# Swaps in an antibody Fv modelled against Rothia RNA polymerase subunit beta

The target was a sequence from the DNA-directed RNA polymerase subunit beta of Rothia: MSERERAETAQTQPEQQTQPEAQNQPEVGSQPGGLTPVERRILEVERRRFKHQGSKEKAIIAAGFTPIAYYQRLNVMLDDERVRAAAPQIIDVLRARRDTD

The starting Fv, numbered sequentially along each chain, was: VH: EVQLVESGGGLVQPGGSLRLSCAASGFTFRNYFIHWVRQAPGKGLEWVASIYIFYGVTYYADSVKGRFTISADTSKNTAYLQMNSLRAEDTAVYYCARLDGYFNIGKYESYWGQGTLVTVSS VL: DIQMTQSPSSLSASVGDRVTITCRASQSILNNLAWYQQKPGKAPKLLIYSASTRPSGVPSRFSGSRSGTDFTLTISSLQPEDFATYYCQQYYIFPLTFGQGTKVEIK

A model of the two together, with the target as the first chain:
């Protein structure tokens, strides 16, 4: 099962399934033209500035992810045109950062 | 078929340097963490370093920080471990591995290379 | 850092025996634990992830469970090919850490 799958815990919004233990569960609550709760939490972390990688790691865990699951999910989101359409500014900034070679 | 092949191991004196390579095939290299895990003779597994290739995010074990550098070249589908200031306790078989993060895309897999031996000895 | 304390360090068993190996995390890792099997001269092979999930191709005699910070790998009926060293590994936070291993030997 997946992703790493996802376990119990709810996000702070209206409930549901959240990870850290449920990081490999199927997405629930997908919304046309909008972001899922998982996608919103990831972009919330990405909008913050961190002085240190350890501080970002703590925020990732607090948002309900392991670092491995977080970055792999973020990579999928950056190539998803539905996600880009819902959050074009942050997605375009993140895309611009990805290739340094 | 997913494959990982390490190379670059050998005998080196203390204080020396080596660069290990991990050539990958069968998957889109930039989408995954690549890890280096080592095993000293007769001992257990020890994680060494990880890179998330897409963003270049890196992590290191405390025992190697400042001496080892993990990197990747996506045009060659290859990850590297540059090992400087080598010590006898760095003697080990070094594996590279793709250890998936467990999210909902149906790829809950673990792939390891065959390992490459690094011996640090006078 | 999260220490993984694995026990026993070795055990002897006969084909057909039920074998139990335990691993304790020094703090909560939720279900972010994997079990690996390693045979001499070979790379580790994933047996269990997410504490209790068996990947495709792993025989059903292998199972994992969690109670708090205690994790258990069970082999319900040991087969000749199961004599190997087993490692737990947490992947909740970096640094990733392994237990010290359990060698399962033929009695």
């Amino acid at each position: 099962m997946s992703e790493r799958e996802r376990a119990e815990t709810a996000q702070t919004q209206p409930e549901q399934q959240t990870q850290p233990e449920a990081q490999n569960q199927p997405e629930v609550g997908s919304q046309p033209g909008g972001l899922t709760p998982v996608e919103r939490r990831i972009l919330e972390v990405e909008r913050r500035r961190f002085k240190h990688q350890g501080s970002k790691e703590k925020a990732i865990i607090a948002a309900g992810f392991t670092p491995i699951a977080y970055y792999q999910r973020l990579n999928v989101m950056l190539d998803d045109e539905r996600v880009r359409a819902a959050a074009p500014q942050i997605i375009d900034v993140l895309r611009a950062r990805r290739d340094t070679d | 078929e997913v494959q990982l092949v390490e190379s670059g191991g050998g005998l080196v004196q203390p204080g020396g340097s080596l660069r290990l390579s991990c050539a990958a095939s069968g998957f889109t290299f930039r989408n995954y963490f690549i890890h280096w895990v080592r095993q000293a003779p007769g001992k257990g597994l020890e994680w060494v370093a990880s890179i998330y290739i897409f963003y270049g995010v890196t992590y290191y074990a405390d025992s190697v920080k400042g001496r080892f550098t993990i990197s990747a070249d996506t045009s060659k589908n290859t990850a590297y471990l540059q090992m400087n200031s080598l010590r006898a306790e760095d003697t080990a078989v070094y594996y590279c591995a793709r250890l998936d993060g467990y999210f909902n895309i149906g790829k809950y897999e673990s792939y390891w290379g065959q390992g490459t031996l690094v011996t640090v000895s006078s | 850092d999260i220490q993984m304390t694995q026990s026993p360090s070795s055990l002897s068993a006969s084909v057909g025996d039920r074998v139990t190996i335990t691993c304790r995390a020094s703090q909560s890792i939720l279900n972010n634990l994997a079990w690996y099997q390693q045979k001499p001269g070979k790379a580790p092979k994933l047996l269990i992830y997410s504490a209790s999930t068996r990947p495709s191709g792993v025989p059903s005699r292998f199972s994992g469970s969690r109670s708090g910070t205690d994790f258990t790998l069970t082999i319900s009926s040991l087969q000749p090919e199961d004599f190997a060293t087993y490692y737990c590994q947490q992947y909740y936070i970096f640094p990733l850490t392994f237990g010290q291993g359990t060698k399962v030997e033929i009695k």

All structures and binding changes described here were computational predictions, not laboratory measurements.

## 1. Heavy-chain Tyr32Asn + light-chain Leu30Phe

In the starting design, which served as the first template, heavy-chain Tyr32 (CDR-H1) grazed target Gln72 and light-chain Leu30 (CDR-L1) rested against target Pro20 and Glu21. With both replaced, the modelled interaction got weaker. The Fv moved, Asn32 found no lasting partner, and Phe30 lay along target Gln17 to Pro20. This largely polar stretch may have offered an aromatic ring little to bury against.

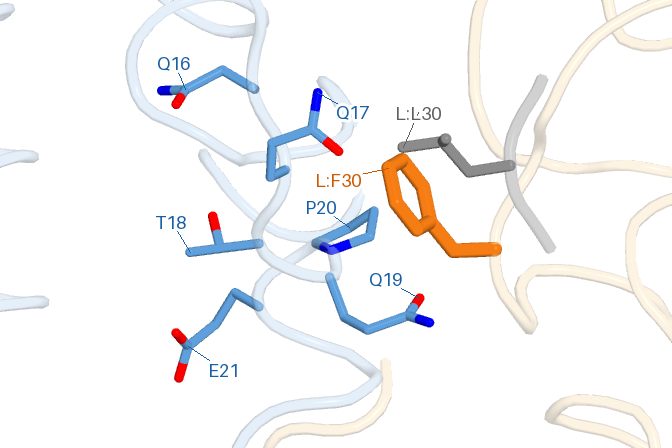
Light-chain Leu30Phe near target Gln16 to Glu21, with the old side chain gray, the new one orange and target residues blue. These views use one predicted model apiece and draw its polar contacts as dashes; the text goes by what most predictions agree on, which may be fewer bonds.

## 2. Heavy-chain Arg30Lys + light-chain Phe94Ile

Heavy-chain Arg30 (CDR-H1) only brushed target Arg98, whereas light-chain Phe94 (CDR-L3) lay against target Pro67 and Ile68. These swaps weakened the modelled interaction, and the Fv could not be placed reliably. Since lysine kept the positive charge, losing the ring over a hydrophobic patch seemed the likelier cause.

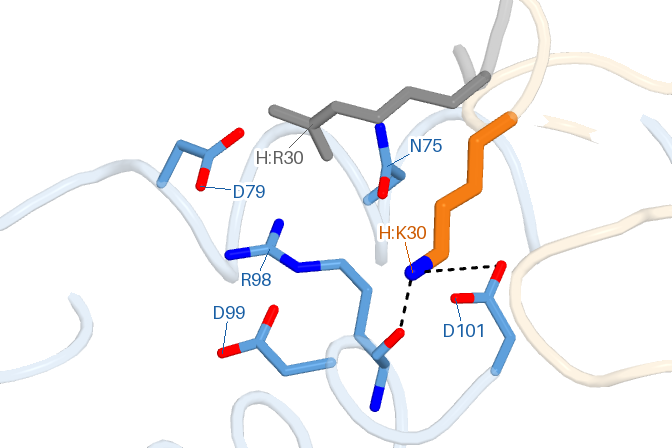
Heavy-chain Arg30Lys near target Asn75, Asp79 and Arg98.

## 3. Heavy-chain Asp100Asn + Tyr108Asn

Both positions lay in CDR-H3, where Asp100 lightly touched target Ile68 and Gln72 and Tyr108 had no consistent contact. The modelled interaction became weaker, with no dependable binding arrangement. The sparse original contacts did not explain this, though either residue might have supported the loop's shape.

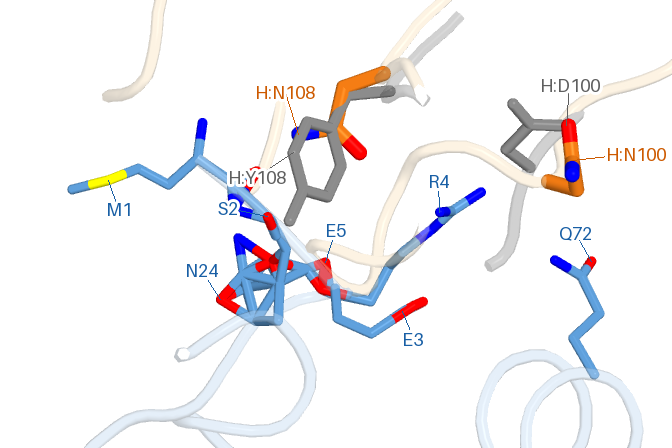
Heavy-chain Asp100Asn + Tyr108Asn, overlaid on the template's pose, with target Met1 to Glu5, Asn24 and Gln72.

## 4. Heavy-chain Tyr52Phe + Asn104Glu

Tyr52 (CDR-H2) sat against target Tyr71, Gln72 and Asn75 and hydrogen-bonded to the Tyr71 backbone, while Asn104 (CDR-H3) touched target Glu27. The pair strengthened the modelled interaction, and this variant became the template.

Phe52 kept the same helical neighbours without the hydrogen bond. Glu104 touched target Val38 and formed a salt bridge with Arg73, despite the like charge of nearby Glu27. As the Fv repositioned, the heavy-chain Phe33 backbone gained a hydrogen bond to target Gln72, and light-chain Asn32 lost its bond to target Gln23. The charge pairing plausibly helped, but neither swap was tested alone.

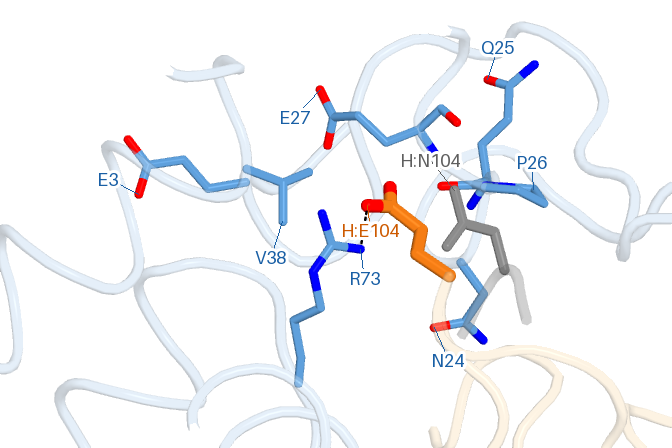
Heavy-chain Asn104Glu with target Glu27, Val38 and Arg73.

## 5. Heavy-chain Tyr102Asn

Tyr102 (CDR-H3) made only glancing contact with target Ala69. After the swap the modelled interaction was essentially unchanged, and the template was retained. Asn102 had no persistent partner, and a change in orientation took heavy-chain Glu104 away from target Glu27. The ring apparently contributed little here.

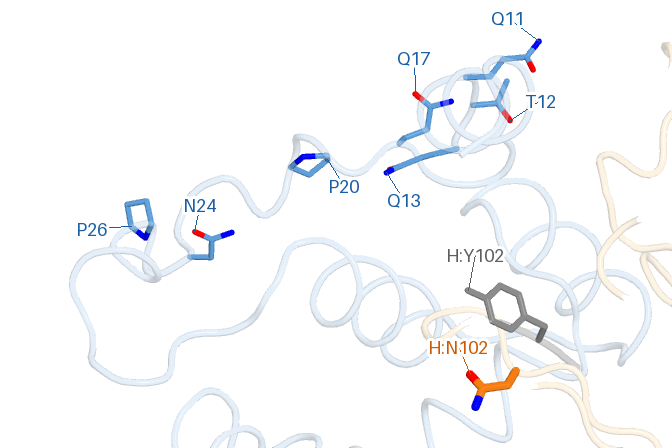
Heavy-chain Tyr102Asn with target Gln11 to Gln13, Asn24 and Pro26.

## 6. Light-chain Asn31Ser + Phe94Gly

Asn31 (CDR-L1) had no regular target contact in this template, while Phe94 covered target Pro67 and Ile68. A much weaker modelled interaction resulted. Ser31 stayed unengaged, and Gly94 offered only a backbone hydrogen bond to target Glu57. The Fv moved, breaking hydrogen bonds from heavy-chain Asn31 and Phe33 to target Asn75 and Gln72, respectively. Removing the ring probably cost a hydrophobic anchor.

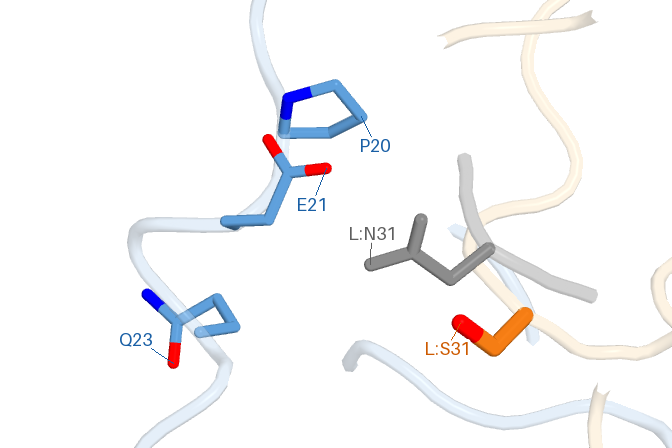
Light-chain Asn31Ser near target Pro20, Glu21 and Gln23.

## 7. Heavy-chain Tyr55Phe

Tyr55 (CDR-H2) hydrogen-bonded to target Glu46 and nestled against target Tyr71, Leu74 and Leu94. Removing its hydroxyl made the modelled interaction stronger, and the swap was carried into the template. Phe55 contacted target Tyr71, Leu74, Leu78 and Arg98, suggesting that this mostly hydrophobic surface suited a nonpolar ring. The gain came even though the Fv's adjustment broke the salt bridge between heavy-chain Glu104 and target Arg73; it also separated Glu104 from target Glu27.

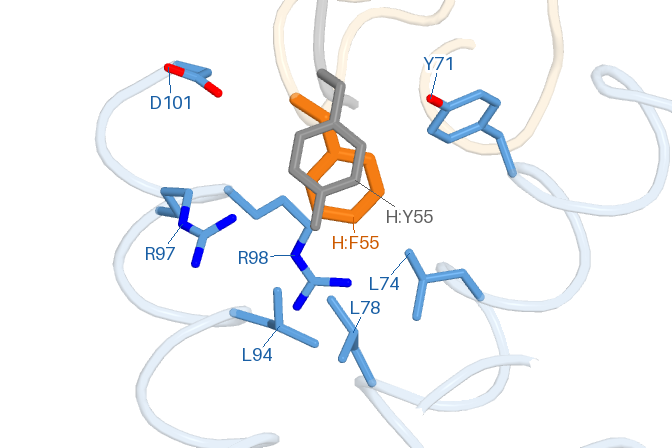
Heavy-chain Tyr55Phe with target Tyr71, Leu74, Leu78, Leu94 and Arg98.

## 8. Light-chain Tyr91Phe + Phe94Tyr

In CDR-L3, Tyr91 skimmed target Thr66 and Phe94 leaned on target Pro67 and Ile68. Taking a hydroxyl from one and adding it to the other left the modelled interaction weaker. Phe91 grazed target Thr66 and Ile68, and Tyr94 preserved the old contacts, so the local packing gave no clear explanation. A shift did cost the heavy-chain Phe33 backbone its hydrogen bond to target Gln72.

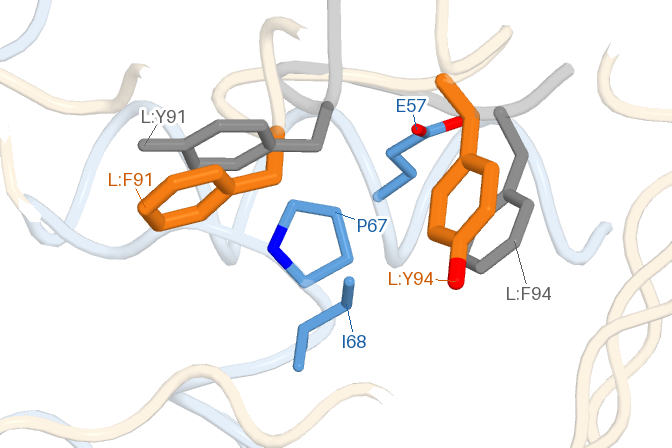
Light-chain Tyr91Phe + Phe94Tyr with target Glu57, Pro67 and Ile68.

## 9. Heavy-chain Tyr59Ser + Phe103Trp

Tyr59 (CDR-H2) lay against target Gln53 and Glu57, and Phe103 (CDR-H3) against target Ala69 and Arg73. The modelled interaction held about level, so the template stayed. Ser59 fell out of contact, Trp103 remained on Arg73, and the backbone hydrogen bond to target Gln72 passed from heavy-chain Phe33 to Gly101. Either both swaps were tolerated or their effects cancelled.

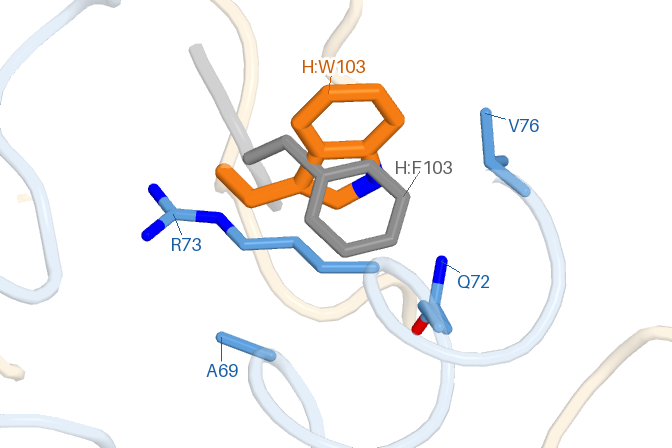
Heavy-chain Phe103Trp, with the template overlaid on the new pose, near target Ala69, Gln72, Arg73 and Val76.

## 10. Heavy-chain Phe33Leu + Phe103Gln

Phe33 (CDR-H1) contacted target Ile68 and Tyr71, with its backbone bonded to Gln72, while Phe103 met target Ala69 and Arg73. Replacing both rings sharply weakened the modelled interaction. In the altered complex, Leu33 made no sustained contact and Gln103 just reached target Val76. The smaller leucine and polar glutamine probably could not cover the helix as the rings had, although their separate costs were unknown.

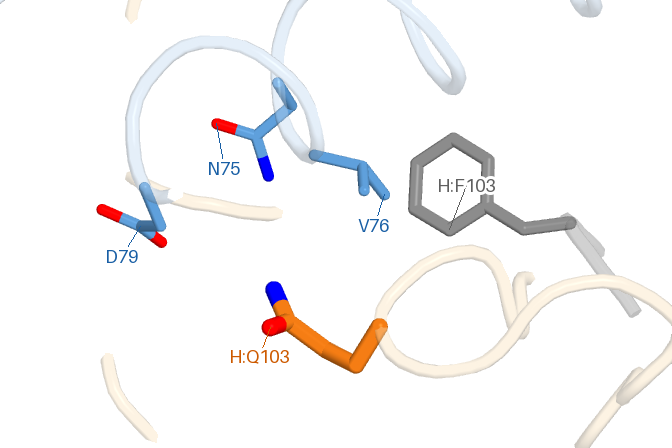
Heavy-chain Phe103Gln, with the template overlaid on the new pose, near target Asn75, Val76 and Asp79.

## 11. Heavy-chain Val57Trp

Val57 (CDR-H2) rested on target Tyr71. With tryptophan there, the modelled interaction became far weaker. Trp57 touched target Gln53 and Tyr71 and hydrogen-bonded to the latter, but the Fv was displaced, and heavy-chain Asp100 replaced Phe33 as the hydrogen-bond partner of target Gln72. The bulky indole likely disturbed the wider fit more than its added contacts could repay.

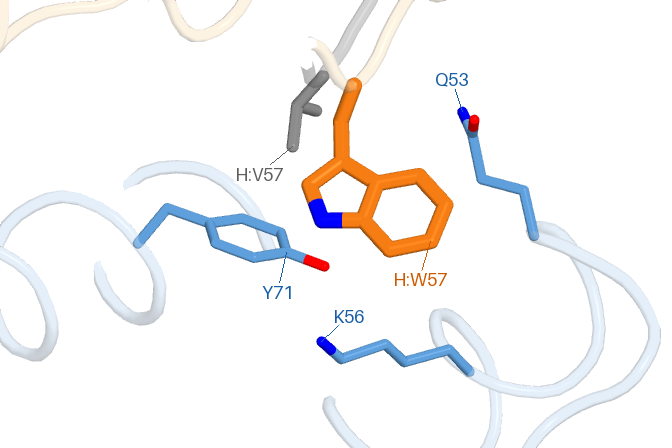
Heavy-chain Val57Trp with target Gln53, Lys56 and Tyr71.

## 12. Heavy-chain Leu99Phe + Gly101Ala

Within CDR-H3, Leu99 brushed target Ile68, and Gly101 loosely touched target Ile68, Ala69 and Gln72. The modelled interaction grew stronger, making this the new template.

Phe99 only skimmed Ile68 and Gln72. Ala101, however, fitted against Ile68 and Ala69, and its backbone took over the Gln72 hydrogen bond from heavy-chain Phe33. With the Fv reseated, heavy-chain Glu104 regained its salt bridge to target Arg73. The added methyl may have filled a small gap and steadied the loop, though a contribution from Phe99 could not be excluded.

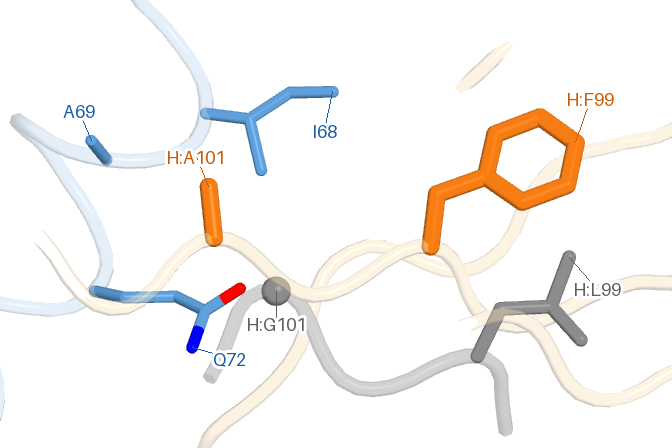
Heavy-chain Leu99Phe + Gly101Ala with target Ile68, Ala69 and Gln72.

## 13. Heavy-chain Ile53Pro + Glu104Asn

Ile53 (CDR-H2) had no stable target contact, whereas Glu104 lay alongside target Arg73 in a salt bridge. The two swaps produced a much weaker modelled interaction. The Fv moved, Pro53 grazed target Asp101, and Asn104 was left without a partner. Losing the charge may have mattered, but trial 7 had improved without that bridge, so distortion of CDR-H2 by proline was also plausible.

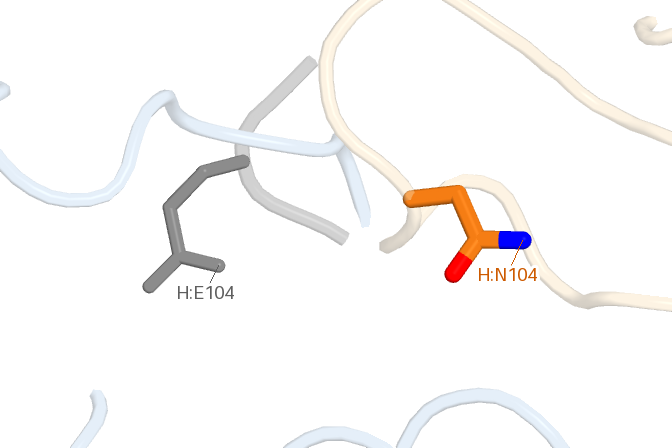
Heavy-chain Glu104Asn, with the template overlaid on the new pose and no target residue near enough to draw.

## 14. Heavy-chain Phe54Asp + light-chain Leu30Tyr

Heavy-chain Phe54 (CDR-H2) sat against target Leu78, and light-chain Leu30 no longer made regular contact. Here the modelled interaction weakened greatly, and no trustworthy complex emerged. Placing a carboxylate against leucine was the more obvious liability, since burying a charge is costly, but Tyr30 may also have contributed.

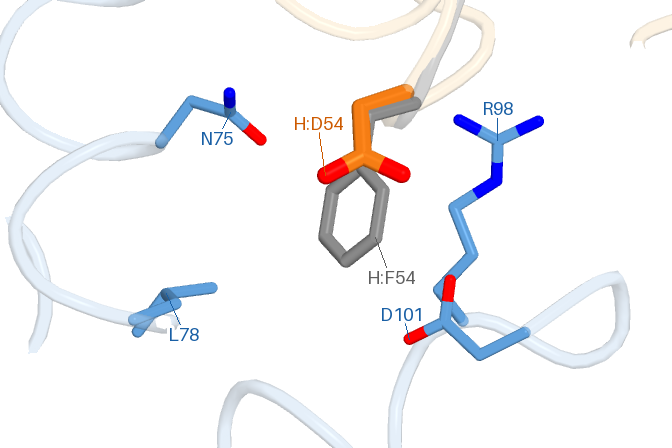
Heavy-chain Phe54Asp, overlaid on the template's pose, with target Asn75, Leu78, Arg98 and Asp101.

## 15. Heavy-chain Ala101Gly + light-chain Leu96Pro

Heavy-chain Ala101 abutted target Ile68 and Ala69 and bonded to Gln72 through its backbone, while light-chain Leu96 (CDR-L3) lightly touched target Ile68. The modelled interaction got markedly weaker. Gly101 kept only faint contacts, Pro96 disengaged, and heavy-chain Phe55 slid off target Tyr71 and Asn75. This was consistent with a useful methyl at position 101, although proline could also have reshaped CDR-L3.

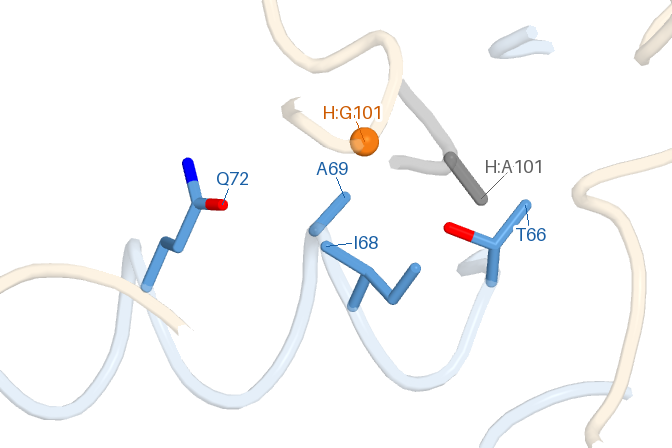
Heavy-chain Ala101Gly with target Thr66, Ile68, Ala69 and Gln72.

## 16. Heavy-chain Gly106Pro + light-chain Tyr91Ser

Heavy-chain Gly106 (CDR-H3) shared a backbone-to-backbone hydrogen bond with target Ala10, and light-chain Tyr91 skimmed target Thr66. Together the swaps made the modelled interaction far weaker. Pro106 lost contact, Ser91 brushed target Thr66 and Ile68, and heavy-chain Ala101 came away from Ile68. Proline, being rigid and lacking an amide hydrogen, may have disrupted the backbone pairing; the Tyr91 ring might also have had a supporting role.

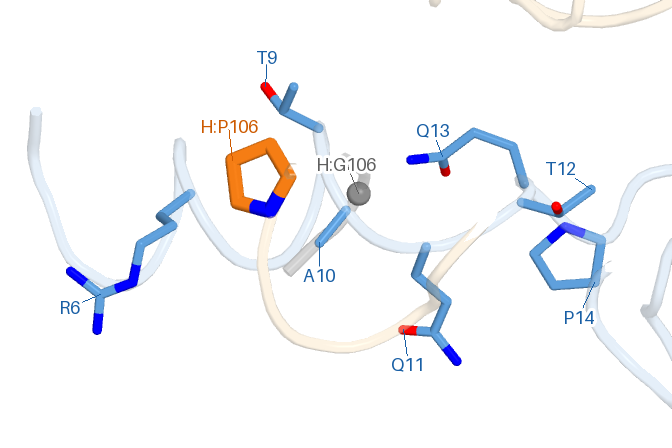
Heavy-chain Gly106Pro near target Arg6 and Thr9 to Pro14.

## 17. Heavy-chain Arg30Leu + light-chain Phe94Tyr

Heavy-chain Arg30 had no consistent partner, while light-chain Phe94 covered target Pro67 and Ile68 and made a backbone hydrogen bond to target Glu57. A large weakening of the modelled interaction followed, with the Fv's placement uncertain. As in trial 8, the hydroxyl may have suited this patch poorly, but neither trial isolated it.

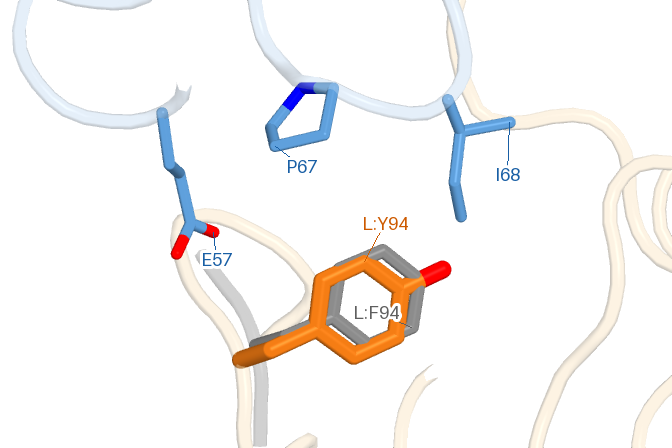
Light-chain Phe94Tyr, overlaid on the template's pose, with target Glu57, Pro67 and Ile68.

## Final design and what the predictions favored

The best design was the template from trial 12, carrying heavy-chain Tyr52Phe + Tyr55Phe + Leu99Phe + Gly101Ala + Asn104Glu. Its interface was confidently predicted, and its modelled interaction was far stronger than that of the starting design.

Its sequence was: VH: EVQLVESGGGLVQPGGSLRLSCAASGFTFRNYFIHWVRQAPGKGLEWVASIFIFFGVTYYADSVKGRFTISADTSKNTAYLQMNSLRAEDTAVYYCARFDAYFEIGKYESYWGQGTLVTVSS VL: DIQMTQSPSSLSASVGDRVTITCRASQSILNNLAWYQQKPGKAPKLLIYSASTRPSGVPSRFSGSRSGTDFTLTISSLQPEDFATYYCQQYYIFPLTFGQGTKVEIK

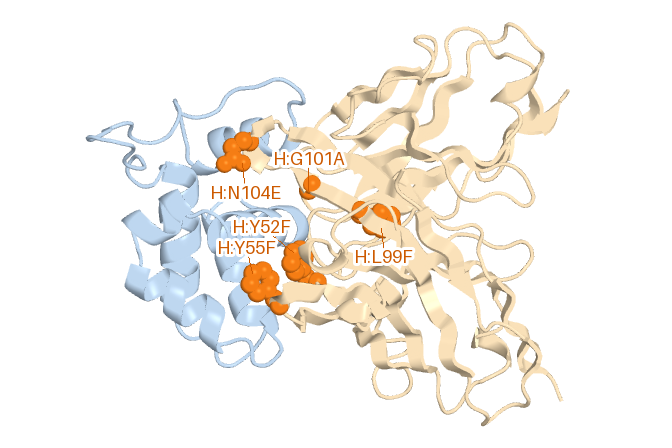
The final complex, with the target pale blue, the Fv pale orange and side chains differing from the start as orange spheres.

The predictions favored nonpolar coverage of the target helix from Pro67 to Leu78. Heavy-chain Phe33, Phe52, Phe54 and Phe55 supplied rings along it, and light-chain Phe94 covered its start. Single swaps gave the clearest preferences: phenylalanine over tyrosine at heavy-chain 55, and compact valine over tryptophan at heavy-chain 57, both beside target Tyr71. In CDR-H3, paired swaps suggested a small methyl at 101 against target Ile68 and Ala69, an aromatic ring at 103, and an acid at 104 facing target Arg73.

Around this core, heavy-chain Asn31 hydrogen-bonded to target Asn75, the heavy-chain Ala101 and Gly106 backbones bonded to target Gln72 and Ala10, and light-chain Tyr92 and Ile93 rested on target Ile61. Heavy-chain Tyr102 appeared dispensable.

The predictions disfavored extra bulk at heavy-chain 57 and every variant that replaced light-chain Phe94, put a charge against target Leu78 or introduced proline into a binding loop. Apart from the first, these warnings came from paired swaps and remained tentative.